The surface this antibody Fv covers on a Bacillaceae sulfurtransferase is built from helices, a short strand and nearby loops. It offers several tyrosines and a tryptophan, set among polar and charged side chains.

Target sequence: MFIYTVSAIGAGLLYMLYKRYVPVLGVPCREDFSDQLDSNDILLDIRDYNVASKNPINGSYSIPAAYLLRYMEEIPGKQVHIVASDRLEKNWAIRVLRKKGYRVIGYSLAGCGCQ

Starting Fv: VH: EVQLVESGGGLVQPGGSLRLSCAASGFSIRGNVMNWVRQAPGKGLEWVGEIMYIGYKDTTHYAESVKGRFTISRDDSKNSLYLQMNSLKTEDTAVYYCARRKPFGSESDNPDDLEDPWGQGTTVTVSS VL: DIVMTQTPLSLSVTPGQPASISCKSSQSLLFYNGRNALNWVLQKPGQSPQRLIYEASNRDSGVPDRFSGSGSGTDFTLKISRVEAEDVGVYYCMQWLDLPTFGQGTKLEIK

Folding the sequences together gives this model.
Amino acid sequence: MFIYTVSAIGAGLLYMLYKRYVPVLGVPCREDFSDQLDSNDILLDIRDYNVASKNPINGSYSIPAAYLLRYMEEIPGKQVHIVASDRLEKNWAIRVLRKKGYRVIGYSLAGCGCQ
Amino acid sequence: EVQLVESGGGLVQPGGSLRLSCAASGFSIRGNVMNWVRQAPGKGLEWVGEIMYIGYKDTTHYAESVKGRFTISRDDSKNSLYLQMNSLKTEDTAVYYCARRKPFGSESDNPDDLEDPWGQGTTVTVSS
Amino acid sequence: DIVMTQTPLSLSVTPGQPASISCKSSQSLLFYNGRNALNWVLQKPGQSPQRLIYEASNRDSGVPDRFSGSGSGTDFTLKISRVEAEDVGVYYCMQWLDLPTFGQGTKLEIK
């Protein structure tokens, strides 16, 4: 009983660490991307509205992460560059978008850059 | 102070149409997720649909029970939300509320930005 | 759609005694950021609904501290440590991770 309880807690912690820290492969970080995007590429801003309104990004398609699953199909293209607030938000969004057939060509982290 | 006031309810025959209005004050509806929620007599709350500004356009979603019959729109110049109801059925009889829903991680110094206000409701009766 | 199931559907409580309402969802409401897309809403007799708890555990401004929300994933609980006469009404849990849905409601009455 006790050993199985400790193992279950340990597995849960490992899963959370995996989701938090394992980077999504093949998606480069790019800090200044507006000059590198094709006219058909979508600059997808997934930051919350109150964050995005303080540092608006010209030309971005805004869908806060909380609504991405519901509104993803409204994106007018299949090739996206993500602007996110942190690595956890970015990693989740890349996984969700790829699962639905989107090609994520890059990401940016507003406020802290590509570290 | 944030406030929502619904209007436009009334009695209508099955198959008819009705348009509800919701006037907002104290905040801009454009920057918010706006909802319609209804409550049939003696029943619980049922979400009807939402509108939000996504990708520089209004985007809507609807409950399956009203999809294709109801349309949500807004007029930013009047700070007003609308619900156009077509092909009404007796099961659409309810009090209709408009409401704002706070998004995730809404961290604001203004407590009015953190509220989920509801209007007082407007009654729609669909009866022969 | 995500189905929300509340238990009990009705509560009759002696003033000053605790009350507890359970809400279960058919899918996890836990978002990647550790937050749950679950709110608790109260509709007092003759009034419009009002939010009490957002993101499973955060009280709205002006909500007494005798109300507390807890839980994560699929199982959520609203507790009232000492029920007062003003607490009567129908309590709903509501999810908004996907297309929003409400529980059936729990009617709280005073014995």

All structures and binding outcomes here are computer predictions, not measurements. Residues are numbered sequentially along each chain, not by an antibody scheme. Each mutant is compared with its parent, the best design so far.

## Heavy-chain M52V

Heavy-chain Met52, in CDR-H2, rests against the target's Tyr49, Tyr67 and Tyr71. Is M52V a gain, a loss or no change?

It is a predicted gain, and this mutant becomes the parent. Valine keeps target Tyr49 and Tyr71, while heavy-chain Tyr53 now meets target Ser62 and heavy-chain Arg101 hydrogen-bonds to target Tyr67. A smaller side chain may let its neighbours settle closer.

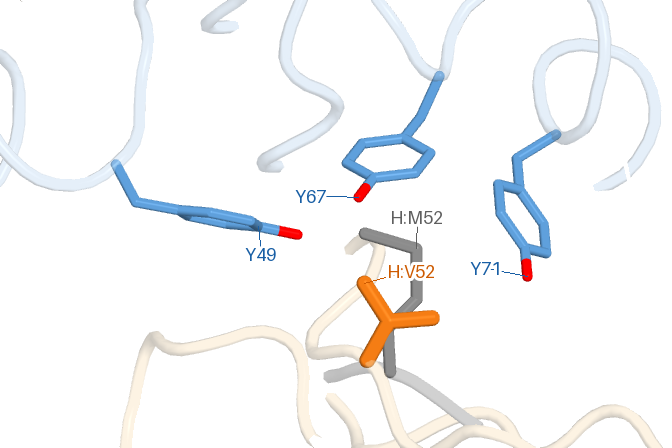
Heavy-chain M52V, with the old side chain in gray, the new one in orange, and target Tyr49, Tyr67 and Tyr71 in blue. The close-ups each come from a single predicted structure, whose polar contacts are dashed; only those that persist from model to model count as bonds in the text.

## Heavy-chain V52F and D113E

Heavy-chain Val52 touches target Tyr49 and Tyr71, while Asp113 in CDR-H3 only grazes target Asn50. Is it fair to say that V52F with D113E outperforms the parent?

No, it is predicted to underperform, and the parent stays. Phenylalanine contacts target Pro64 and Tyr71, and the glutamate still just grazes Asn50. Heavy-chain Val33 and Tyr53 lose their hold on target Tyr49. The ring may be too bulky, though this pair alone cannot assign blame.

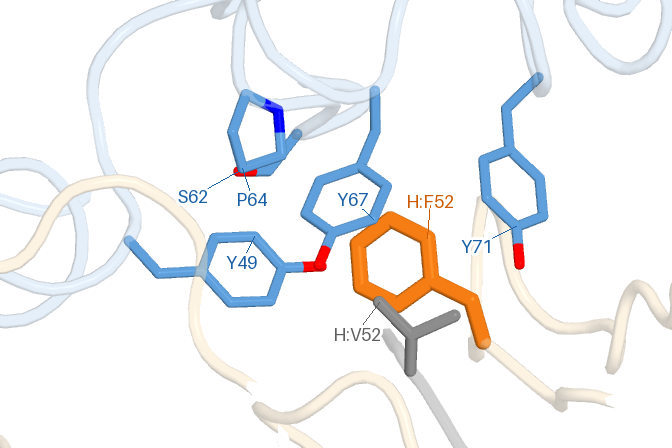
Heavy-chain V52F among target Tyr49, Ser62, Pro64, Tyr67 and Tyr71.

## Heavy-chain D113E

Now heavy-chain Asp113, at the fringe of target Asn50, is replaced on its own. Would the D113E mutant lose grip?

No, its modelled grip stays about the same, and it is not kept. The longer glutamate forms a salt bridge with target Lys54, to no evident benefit. This points to V52F as the likely cause of the previous loss.

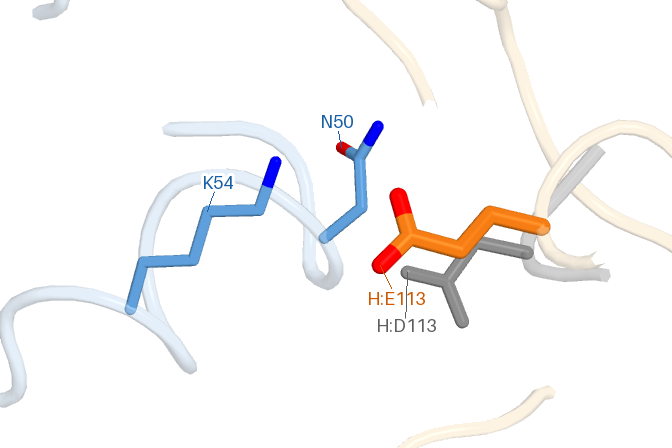
Heavy-chain D113E beside target Asn50 and Lys54.

## Light-chain Y32F

Light-chain Tyr32, in CDR-L1, lies against target Ala65, Leu88, Glu89 and Trp92. Does Y32F, which removes its hydroxyl, favour or disfavour binding?

In the prediction it does neither, so tyrosine stays. Phenylalanine touches the same residues, suggesting that the ring does most of the work.

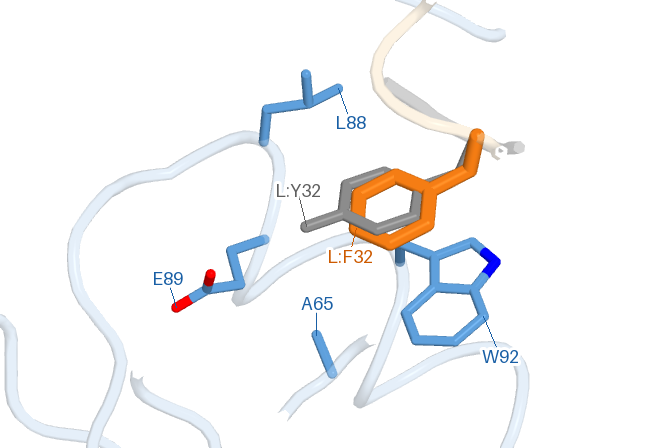
Light-chain Y32F with target Ala65, Leu88, Glu89 and Trp92.

## Light-chain Y32R

Y32R puts a flexible, positive side chain where light-chain Tyr32 meets that same patch. Gain, loss or wash?

The prediction is a loss, and the replacement is dropped. Arginine retains only target Trp92, and heavy-chain Val52 parts from target Tyr71. This largely nonpolar patch probably suits a ring better than a charge, even with target Glu89 nearby.

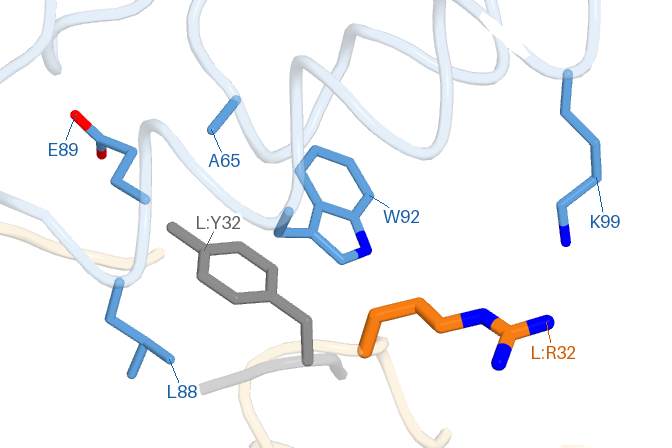
Light-chain Y32R with target Ala65, Leu88, Glu89, Trp92 and Lys99.

## Heavy-chain N32Y and D112E

Neither heavy-chain Asn32, in CDR-H1, nor Asp112, in CDR-H3, has a lasting contact with the target. Would N32Y with D112E tighten or loosen the grip?

They are expected to tighten it, and both pass into the new parent. The tyrosine leans on target Tyr49, and the glutamate makes a salt bridge with target Lys54. Nearby, heavy-chain Val52 shifts from target Tyr71 to Tyr67. Added aromatic packing and a longer reach to the lysine could each help, but their shares cannot be separated.

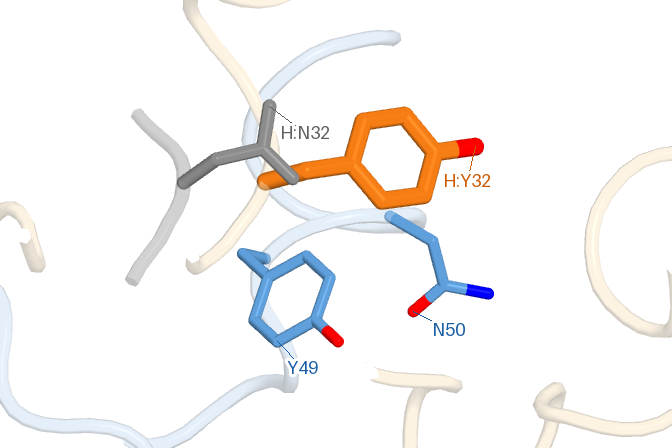
Heavy-chain N32Y next to target Tyr49 and Asn50.

## Light-chain F31H

Light-chain Phe31, in CDR-L1, sits against target Ala65, Ala66 and Trp92. Does F31H bring a gain, a loss or no change?

It brings a computed gain and is carried forward. Histidine touches only Ala66, but elsewhere heavy-chain Gly31 gains a backbone hydrogen bond with target Asn50, and heavy-chain Tyr53 settles against target Tyr49. The reduced local contact does not explain the gain; perhaps the smaller, more polar ring lets the heavy chain seat better.

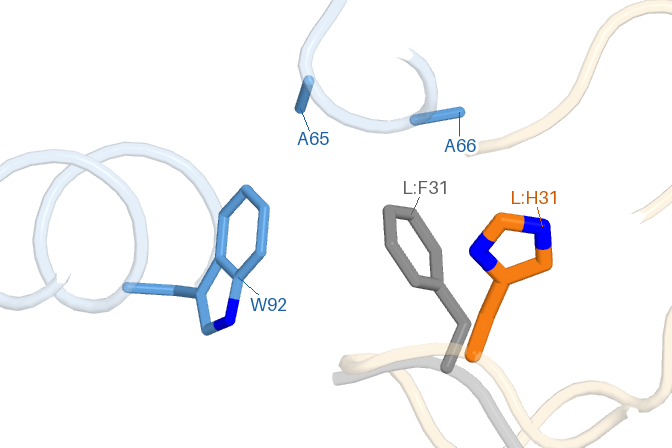
Light-chain F31H with target Ala65, Ala66 and Trp92.

## Light-chain L99M

Light-chain Leu99, in CDR-L3, lies along target Arg70. Can we say that the L99M mutant outperforms its parent?

No, predicted binding is on par, and leucine remains. Methionine only brushes Arg70, while heavy-chain Arg101 gains packing against target Tyr67. These small shifts may offset each other.

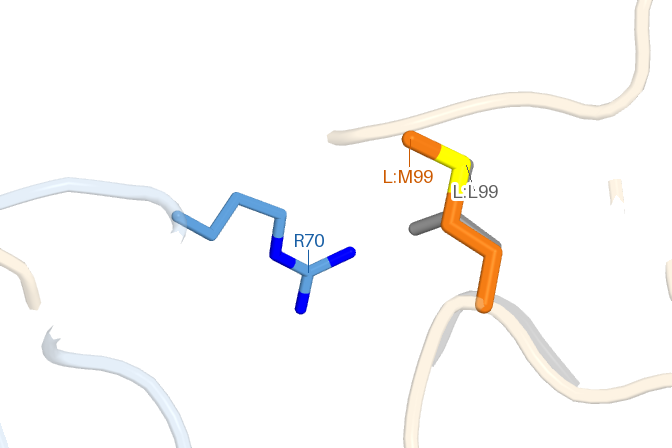
Light-chain L99M beside target Arg70.

## Heavy-chain Y56H and light-chain D98Q

Heavy-chain Tyr56, in CDR-H2, covers target Ser60 and Tyr61, and light-chain Asp98, in CDR-L3, forms a salt bridge with target Arg70. If Y56H and D98Q were made together, would the Fv lose grip?

Yes, its modelled grip loosens, so neither is kept. Histidine holds only Tyr61, and the neutral glutamine hardly reaches Arg70. The lost charge pair, the smaller ring or both could be responsible.

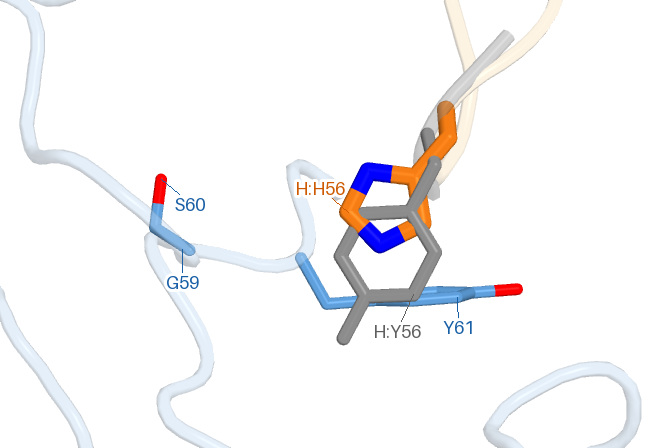
Heavy-chain Y56H with target Gly59, Ser60 and Tyr61.

## Heavy-chain I29L and R101E

Heavy-chain Ile29, in CDR-H1, makes no consistent target contact, whereas Arg101, in CDR-H3, hydrogen-bonds to target Tyr67. Do I29L and R101E together favour or disfavour binding?

They strongly disfavour predicted binding, and the parent stands. Leucine likewise stays clear of the target, and glutamate trades the Tyr67 bond for a salt bridge with target Arg70. Heavy-chain Gly31, Val33 and Val52 lose contacts with target Asn50, Tyr49 and Tyr67, respectively. The charge reversal seems the likelier cause, although it is not tested alone.

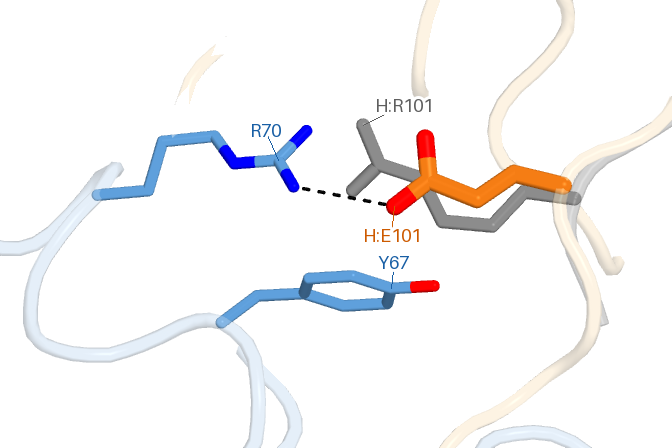
Heavy-chain R101E with target Tyr67 and Arg70, the parent laid onto the mutant's pose.

## Heavy-chain Y56K and E107D

Heavy-chain Tyr56 rests on target Ser60 and Tyr61. Glu107, in CDR-H3, touches target Val51 and has a backbone hydrogen bond to target Asn50. Is Y56K with E107D a gain, a loss or a wash?

It is a large predicted loss, and both are discarded. Lysine merely skims target Gly59, Ser60 and Tyr61, and the shorter aspartate has no stable contact. Loosening both loops probably accounts for the result, with neither replacement singled out.

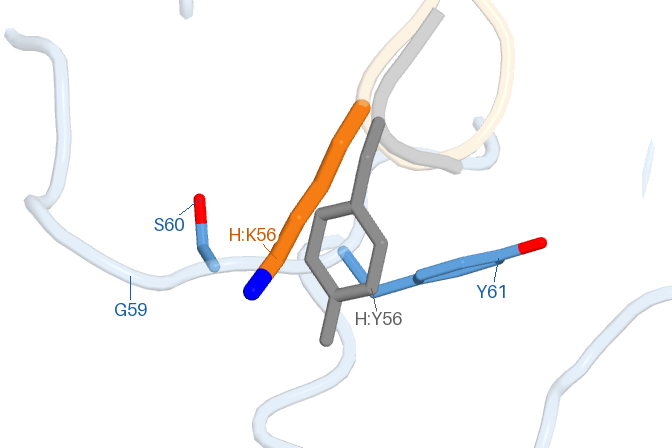
Heavy-chain Y56K near target Gly59, Ser60 and Tyr61.

## Heavy-chain R101M

R101M exchanges heavy-chain Arg101, the hydrogen-bond partner of target Tyr67, for a long, uncharged side chain. Would it tighten or loosen the grip?

It loosens the computed grip greatly, so arginine stays. Methionine scarcely meets Tyr67, and heavy-chain Gly31 and Val52 again lose target Asn50 and Tyr67. Removing arginine is thus costly by itself, perhaps because its polar tip helps position the surrounding loops on the target.

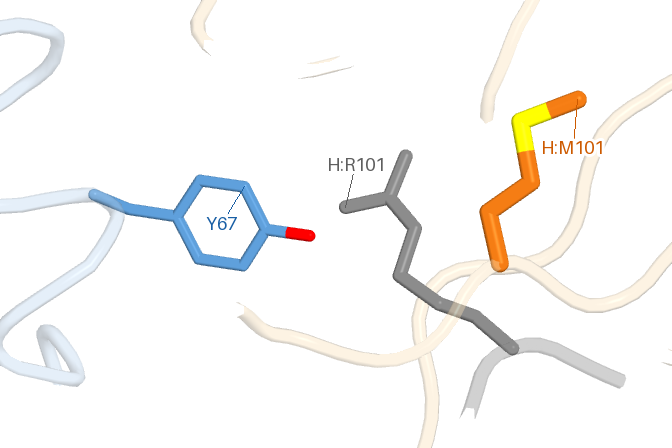
Heavy-chain R101M beside target Tyr67.

## Light-chain Y32F beside His31

In the present parent, light-chain Tyr32 has a histidine neighbour and touches target Ala65, Glu89 and Trp92. In this setting, is Y32F a gain, a loss or no change?

Essentially no change is predicted, and the parent is retained. Phenylalanine keeps those contacts and adds target Leu88. Once more, the hydroxyl appears dispensable.

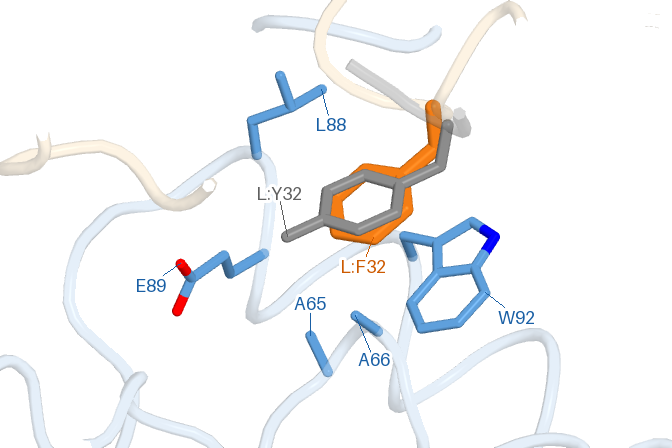
Light-chain Y32F with target Ala65, Ala66, Leu88, Glu89 and Trp92.

## Heavy-chain G55M

Heavy-chain Gly55, in CDR-H2, hydrogen-bonds backbone to backbone with Ser62 on the target's strand. Is it true that G55M outperforms the parent?

No, it is predicted to bind far worse and is set aside. Methionine preserves the bond and adds contacts with target Tyr61, Ile63, Glu74 and Ile75. However, heavy-chain Val33 and Val52 lose target Tyr67, and heavy-chain Tyr53 no longer rests on target Tyr49. Making room for a side chain may pull the Fv away from these tyrosines.

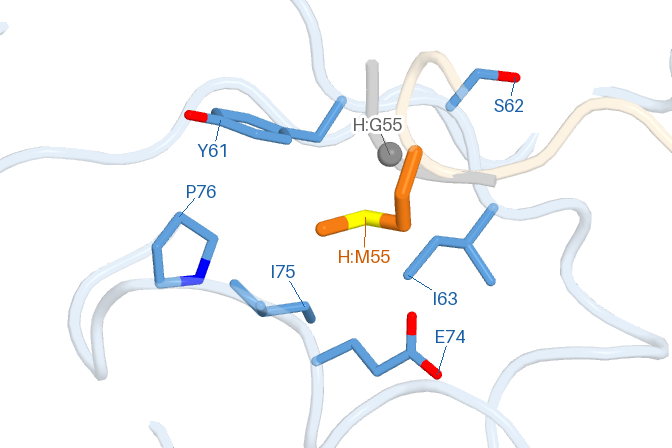
Heavy-chain G55M with target Tyr61, Ser62, Ile63, Glu74, Ile75 and Pro76.

## What this target wants

The best design carries heavy-chain N32Y, M52V and D112E with light-chain F31H, and its predicted binding is far better than that of the starting Fv.

Final Fv: VH: EVQLVESGGGLVQPGGSLRLSCAASGFSIRGYVMNWVRQAPGKGLEWVGEIVYIGYKDTTHYAESVKGRFTISRDDSKNSLYLQMNSLKTEDTAVYYCARRKPFGSESDNPEDLEDPWGQGTTVTVSS VL: DIVMTQTPLSLSVTPGQPASISCKSSQSLLHYNGRNALNWVLQKPGQSPQRLIYEASNRDSGVPDRFSGSGSGTDFTLKISRVEAEDVGVYYCMQWLDLPTFGQGTKLEIK

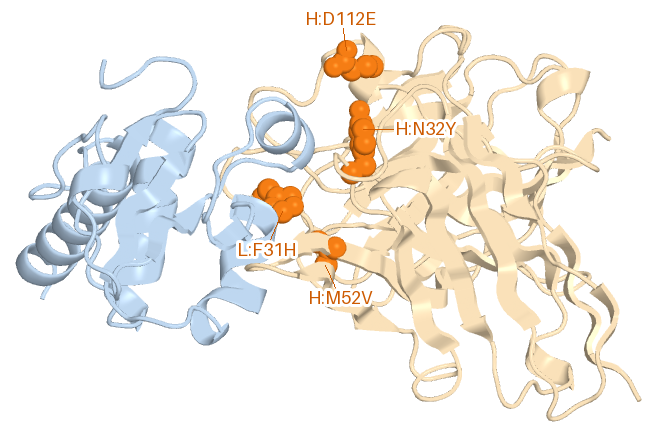
The whole final complex, with the target in pale blue, the Fv in pale orange and the side chains that differ from the start as orange spheres.

The predictions favour a close heavy-chain fit around target Tyr49, Tyr67 and Tyr71, supplied by Val33, Val52, Tyr53 and Ile54. Within the heavy chain, they prefer a compact valine at 52, glycine at 55 against the target's strand, and arginine at 101 to bond with target Tyr67. Heavy-chain Tyr32 and Glu112 help as a pair, although only the glutamate, bridging to target Lys54, shows a steady contact in the final model.

On the light chain, histidine is favoured over phenylalanine at 31, tyrosine or phenylalanine serves at 32, and leucine or methionine at 99. Light-chain Asp98, paired with target Arg70, and heavy-chain Tyr56 and Glu107 look worth keeping, though that evidence comes only from double mutants.

The predictions argue against bulk at heavy-chain 52 or 55, removal of heavy-chain Arg101, and arginine at light-chain 32. An extra salt bridge or added packing does not guarantee better modelled binding, especially when contacts with target Tyr49 and Tyr67 are lost in exchange.